Reading a Mixed Surface: A Nanobody Against an Archaeal Exosome Protein

How does a small antibody domain hold a surface that is greasy and positively charged at once? Greasy patches favor side chains that can shed water and pack closely, while arginines and lysines favor negative partners. A binder has to serve both demands with a few short loops.

The target here is an exosome protein from Candidatus Methanosuratincola, possibly one domain of it. The binder is a nanobody, a single antibody domain whose three variable loops (CDR1, CDR2 and CDR3) usually do most of the gripping. Nothing below was measured in a lab: the structures are computed, and each effect was called from how a structure prediction model rated the interface. Whether any of these designs really binds is unknown.

Target sequence: MISKVSMSLICHATEDPRKVEQALLNLLPEGMRGSAQIKYTIARGHHGNEIRVASLEEEGTRAKDAVDYMTKLLPPGDLLRLRDEIDRFFDSRSALFIRFEKQKAYAGSLRLSESDDIIRVKISLQLRKGEDTKSRLLEILSLA
Starting nanobody sequence: EVQLVESGGGLVQAGGSLRLSCVASGIFSEDDFLAWYRQPPGNERDWVATIWVGGTFLADSVKGRFTVSRDNAKNTLYLQMNSLEPEDTATYYCWDFDDDIWGQGTLVTVSS

The two are predicted to dock like this:
């Protein structure tokens, strides 16, 4: 069961904040975008020395709907890779970590990424004790 | 249930080096968003360094002197501090962004 989804990216000082926000919103179904709340976490140091993380969280049914939407946006090759290698995206704390290309998301498309300029998506799961993790992950994400 | 414990602090002369460690009770993955902060005596916490899947980032005040790294096999985040200055005196904390969990801190004192 998907309990929460967190989508985050680094917002560079020279980037247009509206483009950064649109990249995050494009991961959500259109009907959910108006109620989405984007948060900035600022790592503050000496004056003018900041790193900003833009993030968006959804819980419960909204988290499930967001994840379903993302899997619909992925092209077939990326879906196959996600399905075949799902255990590489899973950590021992019952979360999946998926990386998407930030600039593609801004443009309205979605691609898995191995690069540095990414949106990081954390999918928090509730798994039952003793379940086959890989099979259960595929069922939860509707990738079976 | 993730807990973070910092160590490696101490007294060091200016120009010296220290390596701080932050050990997690859980397993770090390459996708974890982890950071070092420091709190100088009587001041607010200041960001020092971040490591995440998108790369590493360092505060301007420590660039060229500090390096952040991790060893996932040991569940340990490191901060290598070289060319230490008295201004680096602070309690150093590690931080997990996703869970908003802080360690208890380790004190670094840099003497002239």
């Amino acid at each position: 069961m998907i309990s929460k989804v967190s989508m985050s990216l680094i917002c560079h000082a020279t980037e247009d904040p509206r483009k950064v926000e649109q990249a995050l919103l494009n991961l959500l179904p259109e009907g959910m975008r108006g109620s989405a709340q984007i948060k900035y976490t600022i790592a503050r140091g000496h004056h003018g020395n900041e790193i900003r993380v833009a993030s968006l969280e959804e819980e419960g049914t909204r988290a499930k709907d967001a994840v379903d939407y993302m899997t619909k946006l992925l092209p077939p090759g990326d879906l196959l890779r996600l399905r075949d290698e799902i255990d590489r995206f899973f950590d021992s704390r019952s979360a999946l970590f998926i990386r998407f290309e930030k600039q593609k998301a801004y443009a309205g498309s979605l691609r898995l990424s191995e690069s540095d300029d990414i949106i990081r998506v954390k999918i928090s799961l509730q798994l039952r004790k003793g379940e086959d993790t890989k099979s259960r992950l595929l069922e939860i994400l509707s990738l079976a | 249930e993730v807990q973070l414990v910092e160590s490696g602090g101490g007294l060091v002369q200016a120009g010296g080096s220290l390596r701080l460690s932050c050990v997690a009770s859980g397993i770090f993955s390459e996708d974890d968003f982890l950071a070092w902060y420091r709190q100088p005596p009587g001041n607010e916490r200041d960001w020092v360094a971040t490591i995440w899947v998108g790369g590493t980032f360092l505060a301007d005040s420590v660039k060229g002197r500090f390096t952040v790294s991790r060893d996932n096999a040991k569940n340990t985040l490191y901060l290598q501090m070289n060319s230490l200055e008295p201004e680096d005196t602070a309690t150093y904390y590690c931080w997990d962004f996703d869970d908003d969990i802080w360690g208890q801190g380790t004190l670094v004192t840099v003497s002239s």

Residues are numbered sequentially along each chain. The target site is mostly strands. It offers Leu9, Ile10, Ile51, Val53 and Ile118 as greasy surface, and Arg44, Arg99, Arg120 and Lys122 as positive charge. A nearby loop carries Asp91, Ser92 and Arg93. The model could not place the starting nanobody here with any confidence, so its contacts are unknown. Each variant below was built on the best design so far and compared with it.

1. The first variant joined three swaps, F28D/W52F/L58Y, one in CDR1 and two in CDR2. With no reliable starting pose, what the old residues touched cannot be said. The variant was a better predicted binder and became the best design so far. In its model, the binder's Asp28 side chain hydrogen-bonded to Ser92 of the target, both side chain and backbone, despite sitting near the like-charged Asp91. Phe52 packed against the target's Leu9, Ile10 and Arg120, while Tyr58 made no lasting contact. Greasy and polar contacts both appeared, but the three swaps came together, so none can be credited alone.

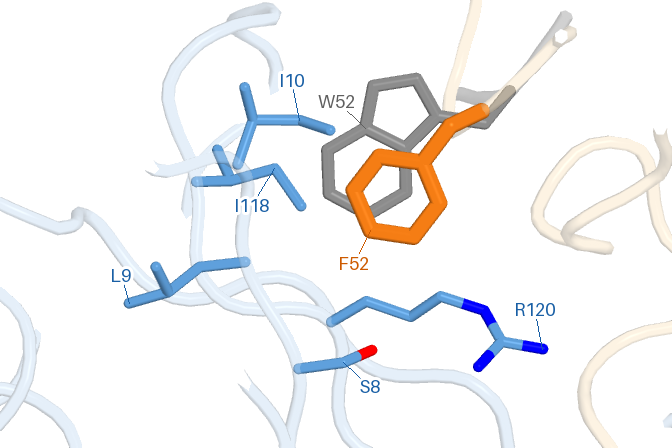
Close-up of W52F near target residues Leu9, Ile10 and Arg120, with the old side chain in gray, the new one in orange and the target's residues in blue. Each close-up shows one of several predicted models, with close polar atoms joined by dashes; the description keeps to bonds found in a majority of the models.

2. Next came F57Y, in CDR2. The old Phe57 packed on the target's Ile10 and Ile51. With tyrosine there, the design was a far better predicted binder, and the swap was kept. Tyr57 packed on the same two isoleucines, and the binder's Thr50 now packed on Ile51 as well. Tyrosine keeps the aromatic ring and adds a polar hydroxyl, which may suit a surface of mixed character, though the contacts alone do not account for so large a gain.

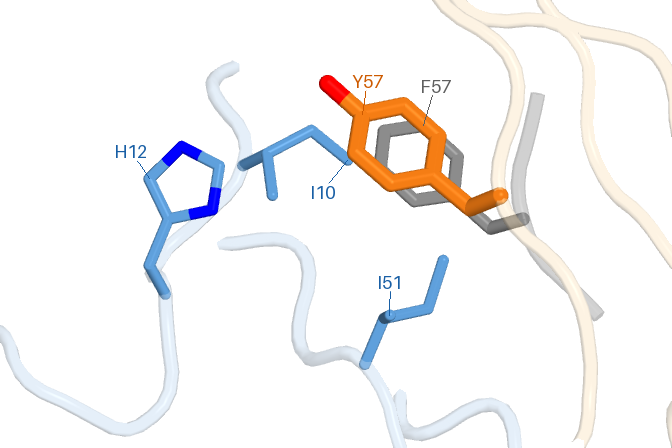
Close-up of F57Y beside target residues Ile10, His12 and Ile51.

3. D98E changed a CDR3 residue whose negative charge formed salt bridges with the target's Arg93 and Arg120. Glutamate carries the same charge on a side chain one carbon longer. The result was a far poorer predicted binder, and Asp98 stayed. The model no longer gave a trustworthy pose, so no new contacts can be read. Since the charge was unchanged, the extra length is the likeliest culprit.

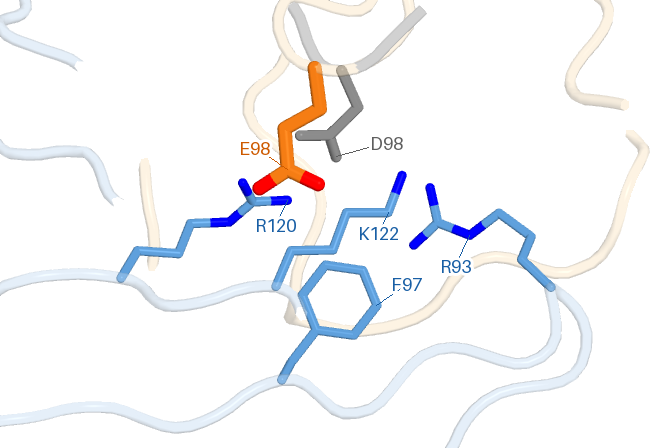
Close-up of D98E, with the variant laid onto the earlier design's pose, near target residues Arg93, Arg120 and Lys122.

4. V53Q put a polar side chain into CDR2 in place of a small greasy one. The binder's Val53 had packed on the target's Arg99, Ile118 and Arg120. Predicted binding dropped sharply, making this a far poorer predicted binder, and the valine was retained. No dependable pose remained to show what Gln53 would touch. Glutamine's polar amide probably pays a cost when buried where valine had packed.

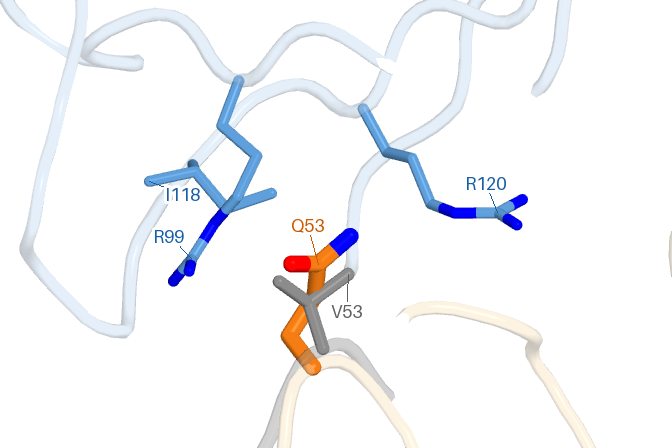
Close-up of V53Q near target residues Arg99, Ile118 and Arg120.

5. In F52P, proline replaced the CDR2 phenylalanine that packed on Leu9, Ile10, Ile118 and Arg120 of the target. This too was a far poorer predicted binder, so Phe52 remained. The model again lost its confident placement. Proline is much smaller and has no aromatic ring, so it probably cannot cover the same greasy surface.

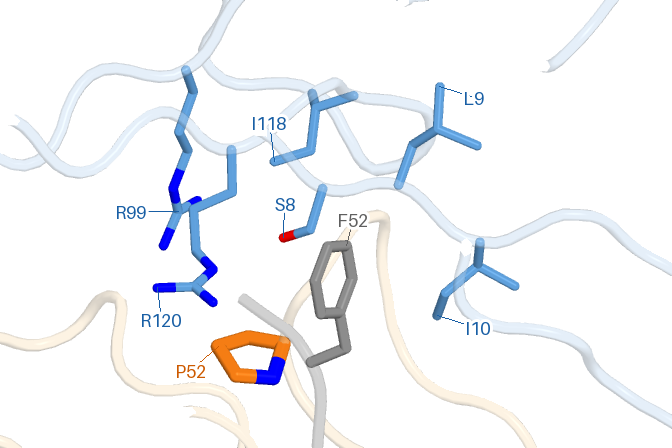
Close-up of F52P near target residues Leu9, Ile10, Ile118 and Arg120.

6. Three swaps were combined in D28L/S29T/V53F. Before the change, Asp28 hydrogen-bonded to the target's Ser92, Ser29 packed on its Asp91 and Phe97, and the binder's Val53 packed on Arg99, Ile118 and Arg120. The combination was a far poorer predicted binder, and none of it was carried forward. Leu28 found no lasting contact, Thr29 only grazed Asp91, and Phe53 kept Ile118 and Arg120 but lost Arg99. Nearby, the binder's Asp31 stopped packing on Arg99 and its Phe52 on Leu9. Leucine cannot replace aspartate's hydrogen bonds, which may be part of the loss, but the three effects cannot be separated.

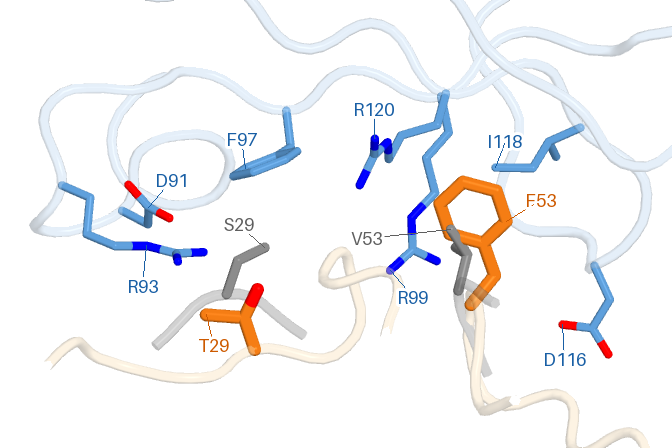
Close-up of V53F and S29T near target residues Asp91, Phe97, Arg99, Ile118 and Arg120.

7. A59E, at the end of CDR2, replaced an alanine that had only light contact with the target's Gly45 and Asn49. The variant was about as good a predicted binder as the best design so far, and the swap was not adopted. Glu59 packed on Gly45 but formed no salt bridge. A charge without a partner probably has little to offer, which would fit the flat result.

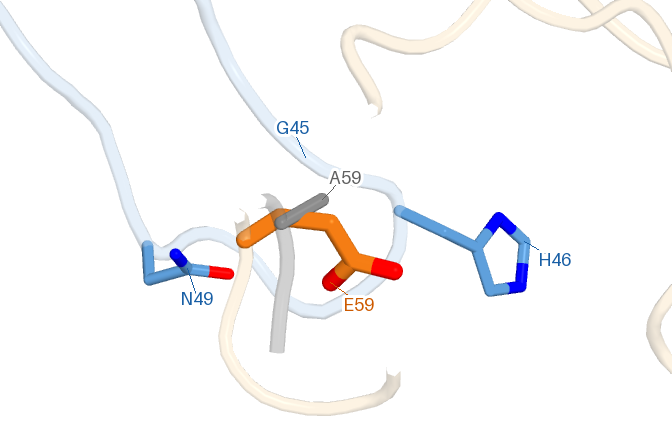
Close-up of A59E near target residues Gly45, His46 and Asn49.

8. D31G/F33N/F97L touched two loops at once. In CDR1, the binder's Asp31 formed a salt bridge with the target's Arg99, packed on Arg99 and Phe97, and hydrogen-bonded to Arg120 through its backbone. Phe33 in CDR1 and Phe97 in CDR3 both packed on the target's Val53. Together the swaps gave a far poorer predicted binder, and all three were dropped. No reliable pose survived. The set removed a negative charge and two aromatic rings, any of which could matter, and this variant cannot say which did.

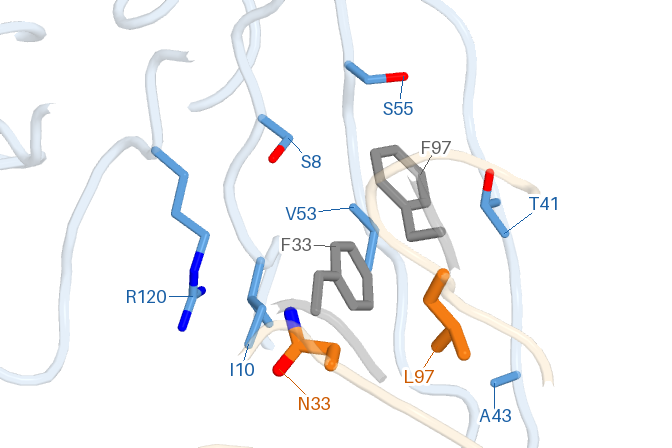
Close-up of F97L and F33N near target residues Ser8, Thr41, Val53 and Arg120.

9. D28E returned to CDR1 alone, where Asp28 hydrogen-bonded to the side chain and backbone of the target's Ser92 and sat close to Asp91. The longer acid made a poorer predicted binder, so aspartate stayed. Glu28 still hydrogen-bonded to Ser92 and packed on it, but the bond to that residue's backbone was gone. The binder's Asp31 gained packing on Arg120, evidently without making up the difference. The shorter acid seems to suit this spot better, even with a like charge nearby.

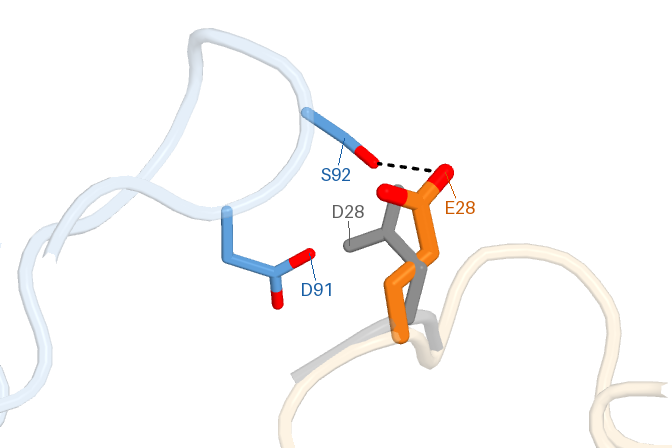
Close-up of D28E near target residues Asp91 and Ser92.

10. T50K placed a long, positively charged side chain at a CDR2 position where Thr50 had packed on the target's Ile51. It was a far poorer predicted binder, and the swap was discarded. The model offered no confident placement for the new side chain. A positive charge is a poor match for a greasy isoleucine, which is the simplest explanation.

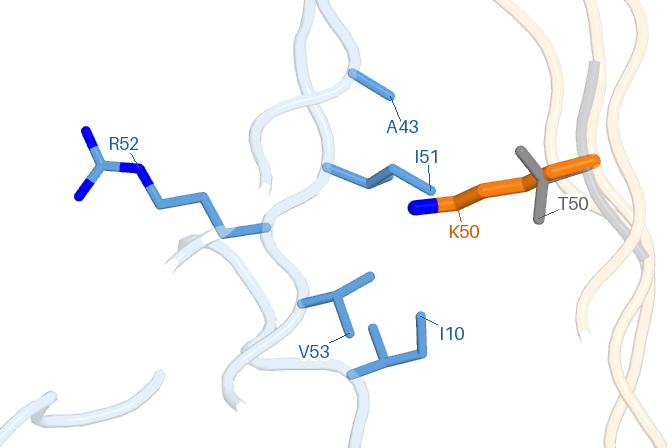
Close-up of T50K, with the variant laid onto the earlier design's pose, near target residues Ile10, Ile51 and Val53.

11. T50N tested the same position with an uncharged polar residue, again replacing the threonine that packed on Ile51. This variant was also a far poorer predicted binder, and Thr50 was kept. Once more, no pose could be trusted. Asparagine has no charge, so charge alone cannot explain both results. More likely, each replacement was too polar to sit well against isoleucine.

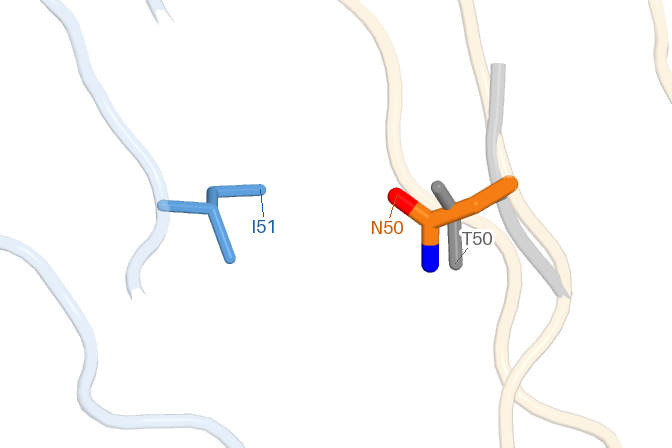
Close-up of T50N near target residue Ile51.

12. F33V trimmed a CDR1 aromatic that packed on the target's Val53. With valine, the design was a better predicted binder and became the new best. Val33 packed on the target's Arg120 instead. Around it, the binder's Glu30 formed a salt bridge with Arg99, while Phe52 gained packing on the target's Ser8 and Val53 and lost it on Ile118. A smaller side chain may have let its neighbors settle into better contact.

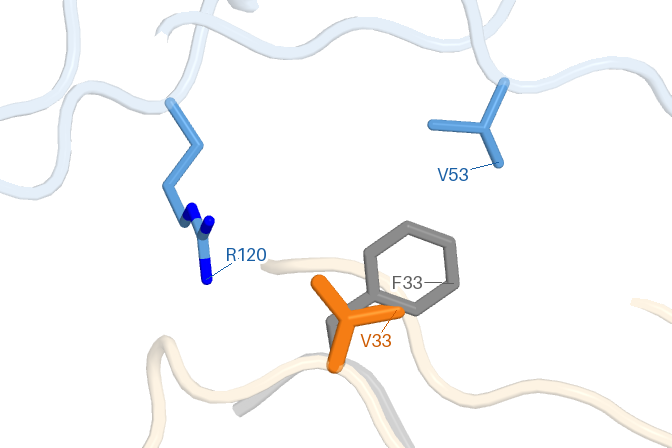
Close-up of F33V near target residues Val53 and Arg120.

13. D100K reversed a charge in CDR3, at a residue with no lasting contact with the target. The outcome was a poorer predicted binder, and Asp100 stayed. Lys100 made no steady contact either, though the backbone hydrogen bond from the binder's Asp60 to the target's Asn49 disappeared. The contacts explain little here. One possibility is that an added positive charge is unwelcome near a target face rich in arginine, even without touching it.

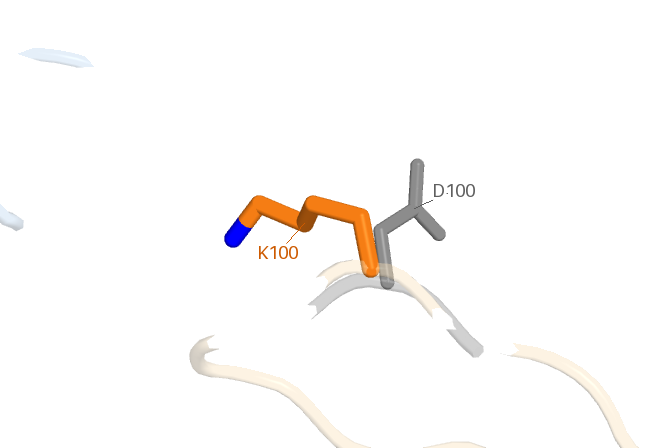
Close-up of D100K, with no target residue close enough to be drawn.

14. Y58I replaced the CDR2 tyrosine that, in the best design so far, hydrogen-bonded through its backbone to the target's Asn49. It proved a far poorer predicted binder, and the tyrosine was retained. Ile58 came only loosely near Asn49, without the hydrogen bond. Isoleucine has a backbone too, so the loss suggests that the loop settled differently, but the contacts do not show why.

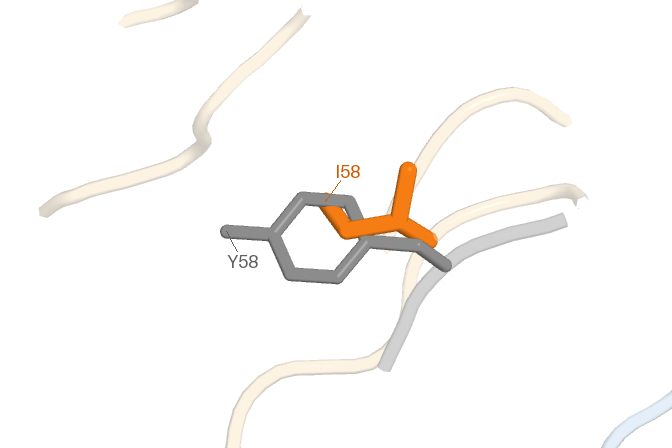
Close-up of Y58I, with no target residue close enough to be drawn.

15. F97L tested on its own a swap that had earlier come with two others. The binder's Phe97, in CDR3, packed on the target's Thr41 and Val53. Leucine made a far poorer predicted binder, so the phenylalanine stayed. Leu97 brushed several target residues, including Thr41 and Val53, without packing firmly on any. The binder's Trp95 gained packing on Thr41 and its Asp98 a hydrogen bond to Ser6, but Asp46 lost His46 and Trp47 lost its contacts with Arg44. Leucine is greasy too, so the missing aromatic ring is the likely reason.

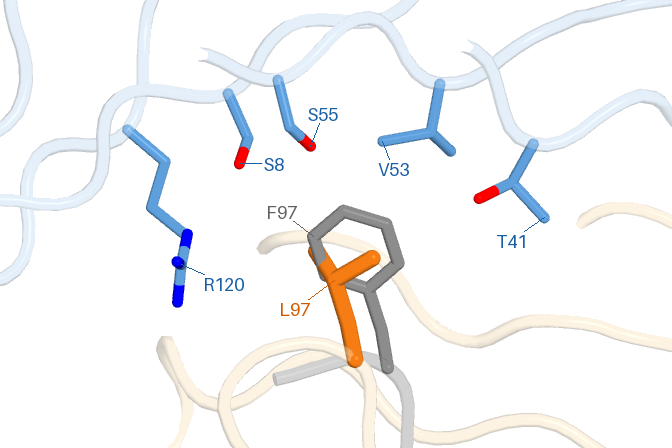
Close-up of F97L near target residues Ser8, Thr41, Val53, Ser55 and Arg120.

16. G55A added a single methyl group in CDR2, at a glycine with no steady contact with the target. The variant was a better predicted binder, and the swap was kept. Ala55 made no lasting contact either, and the binder's Phe52 even lost its packing on Ser8. The contacts therefore do not explain the gain. Alanine is less flexible than glycine, so a steadier loop is possible.

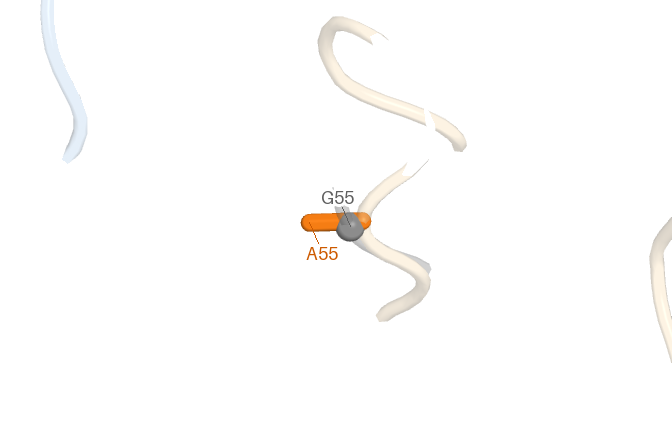
Close-up of G55A, with no target residue close enough to be drawn.

That last variant is the overall best. It carries F28D, F33V, W52F, G55A, F57Y and L58Y, and it is a far better predicted binder than the starting design, with a confidently modelled interface.

Final nanobody sequence: EVQLVESGGGLVQAGGSLRLSCVASGIDSEDDVLAWYRQPPGNERDWVATIFVGATYYADSVKGRFTVSRDNAKNTLYLQMNSLEPEDTATYYCWDFDDDIWGQGTLVTVSS

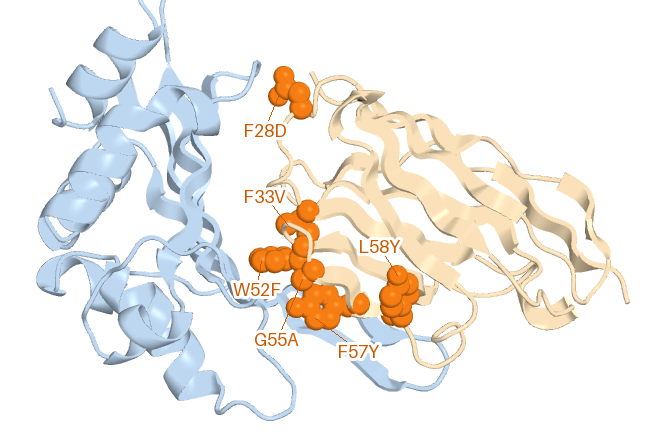
The whole final complex, with the target in pale blue, the binder in pale orange and the side chains that differ from the start as orange spheres.

What does this target want from a binder? The predictions favor a greasy, partly aromatic core edged with short acids. In CDR2, Phe52 covers Leu9, Ile10, Val53 and Arg120 of the target, and proline could not stand in for it. Tyr57 packs on Ile10, His12 and Ile51, and was favored over phenylalanine. Val53 and Thr50 are compact residues that pack on the target, and polar replacements at either were heavily penalized. A larger Phe53 was tried only alongside other swaps, so its own effect is open. In CDR3, Phe97 needs its aromatic ring, while at CDR1 position 33 the smaller valine was preferred to phenylalanine.

The acids answer the target's positive charge. Asp98 pairs with Arg120 and Lys122 in the final model, and glutamate was not an acceptable substitute. Asp31 and Asp32 pair with Arg99 and Arg93, though neither was tested alone. Asp28 serves mainly by hydrogen bonding to Ser92, and there too the shorter acid was favored.

Some preferences lie outside direct side-chain contact. Tyr58 was strongly favored over isoleucine and Ala55 over glycine, for reasons the contacts leave unclear. Position 59 tolerated glutamate without benefit. The predictions advise against polar or positive side chains facing Ile51, against a lysine at position 100, and against assuming that a longer acid can replace a shorter one.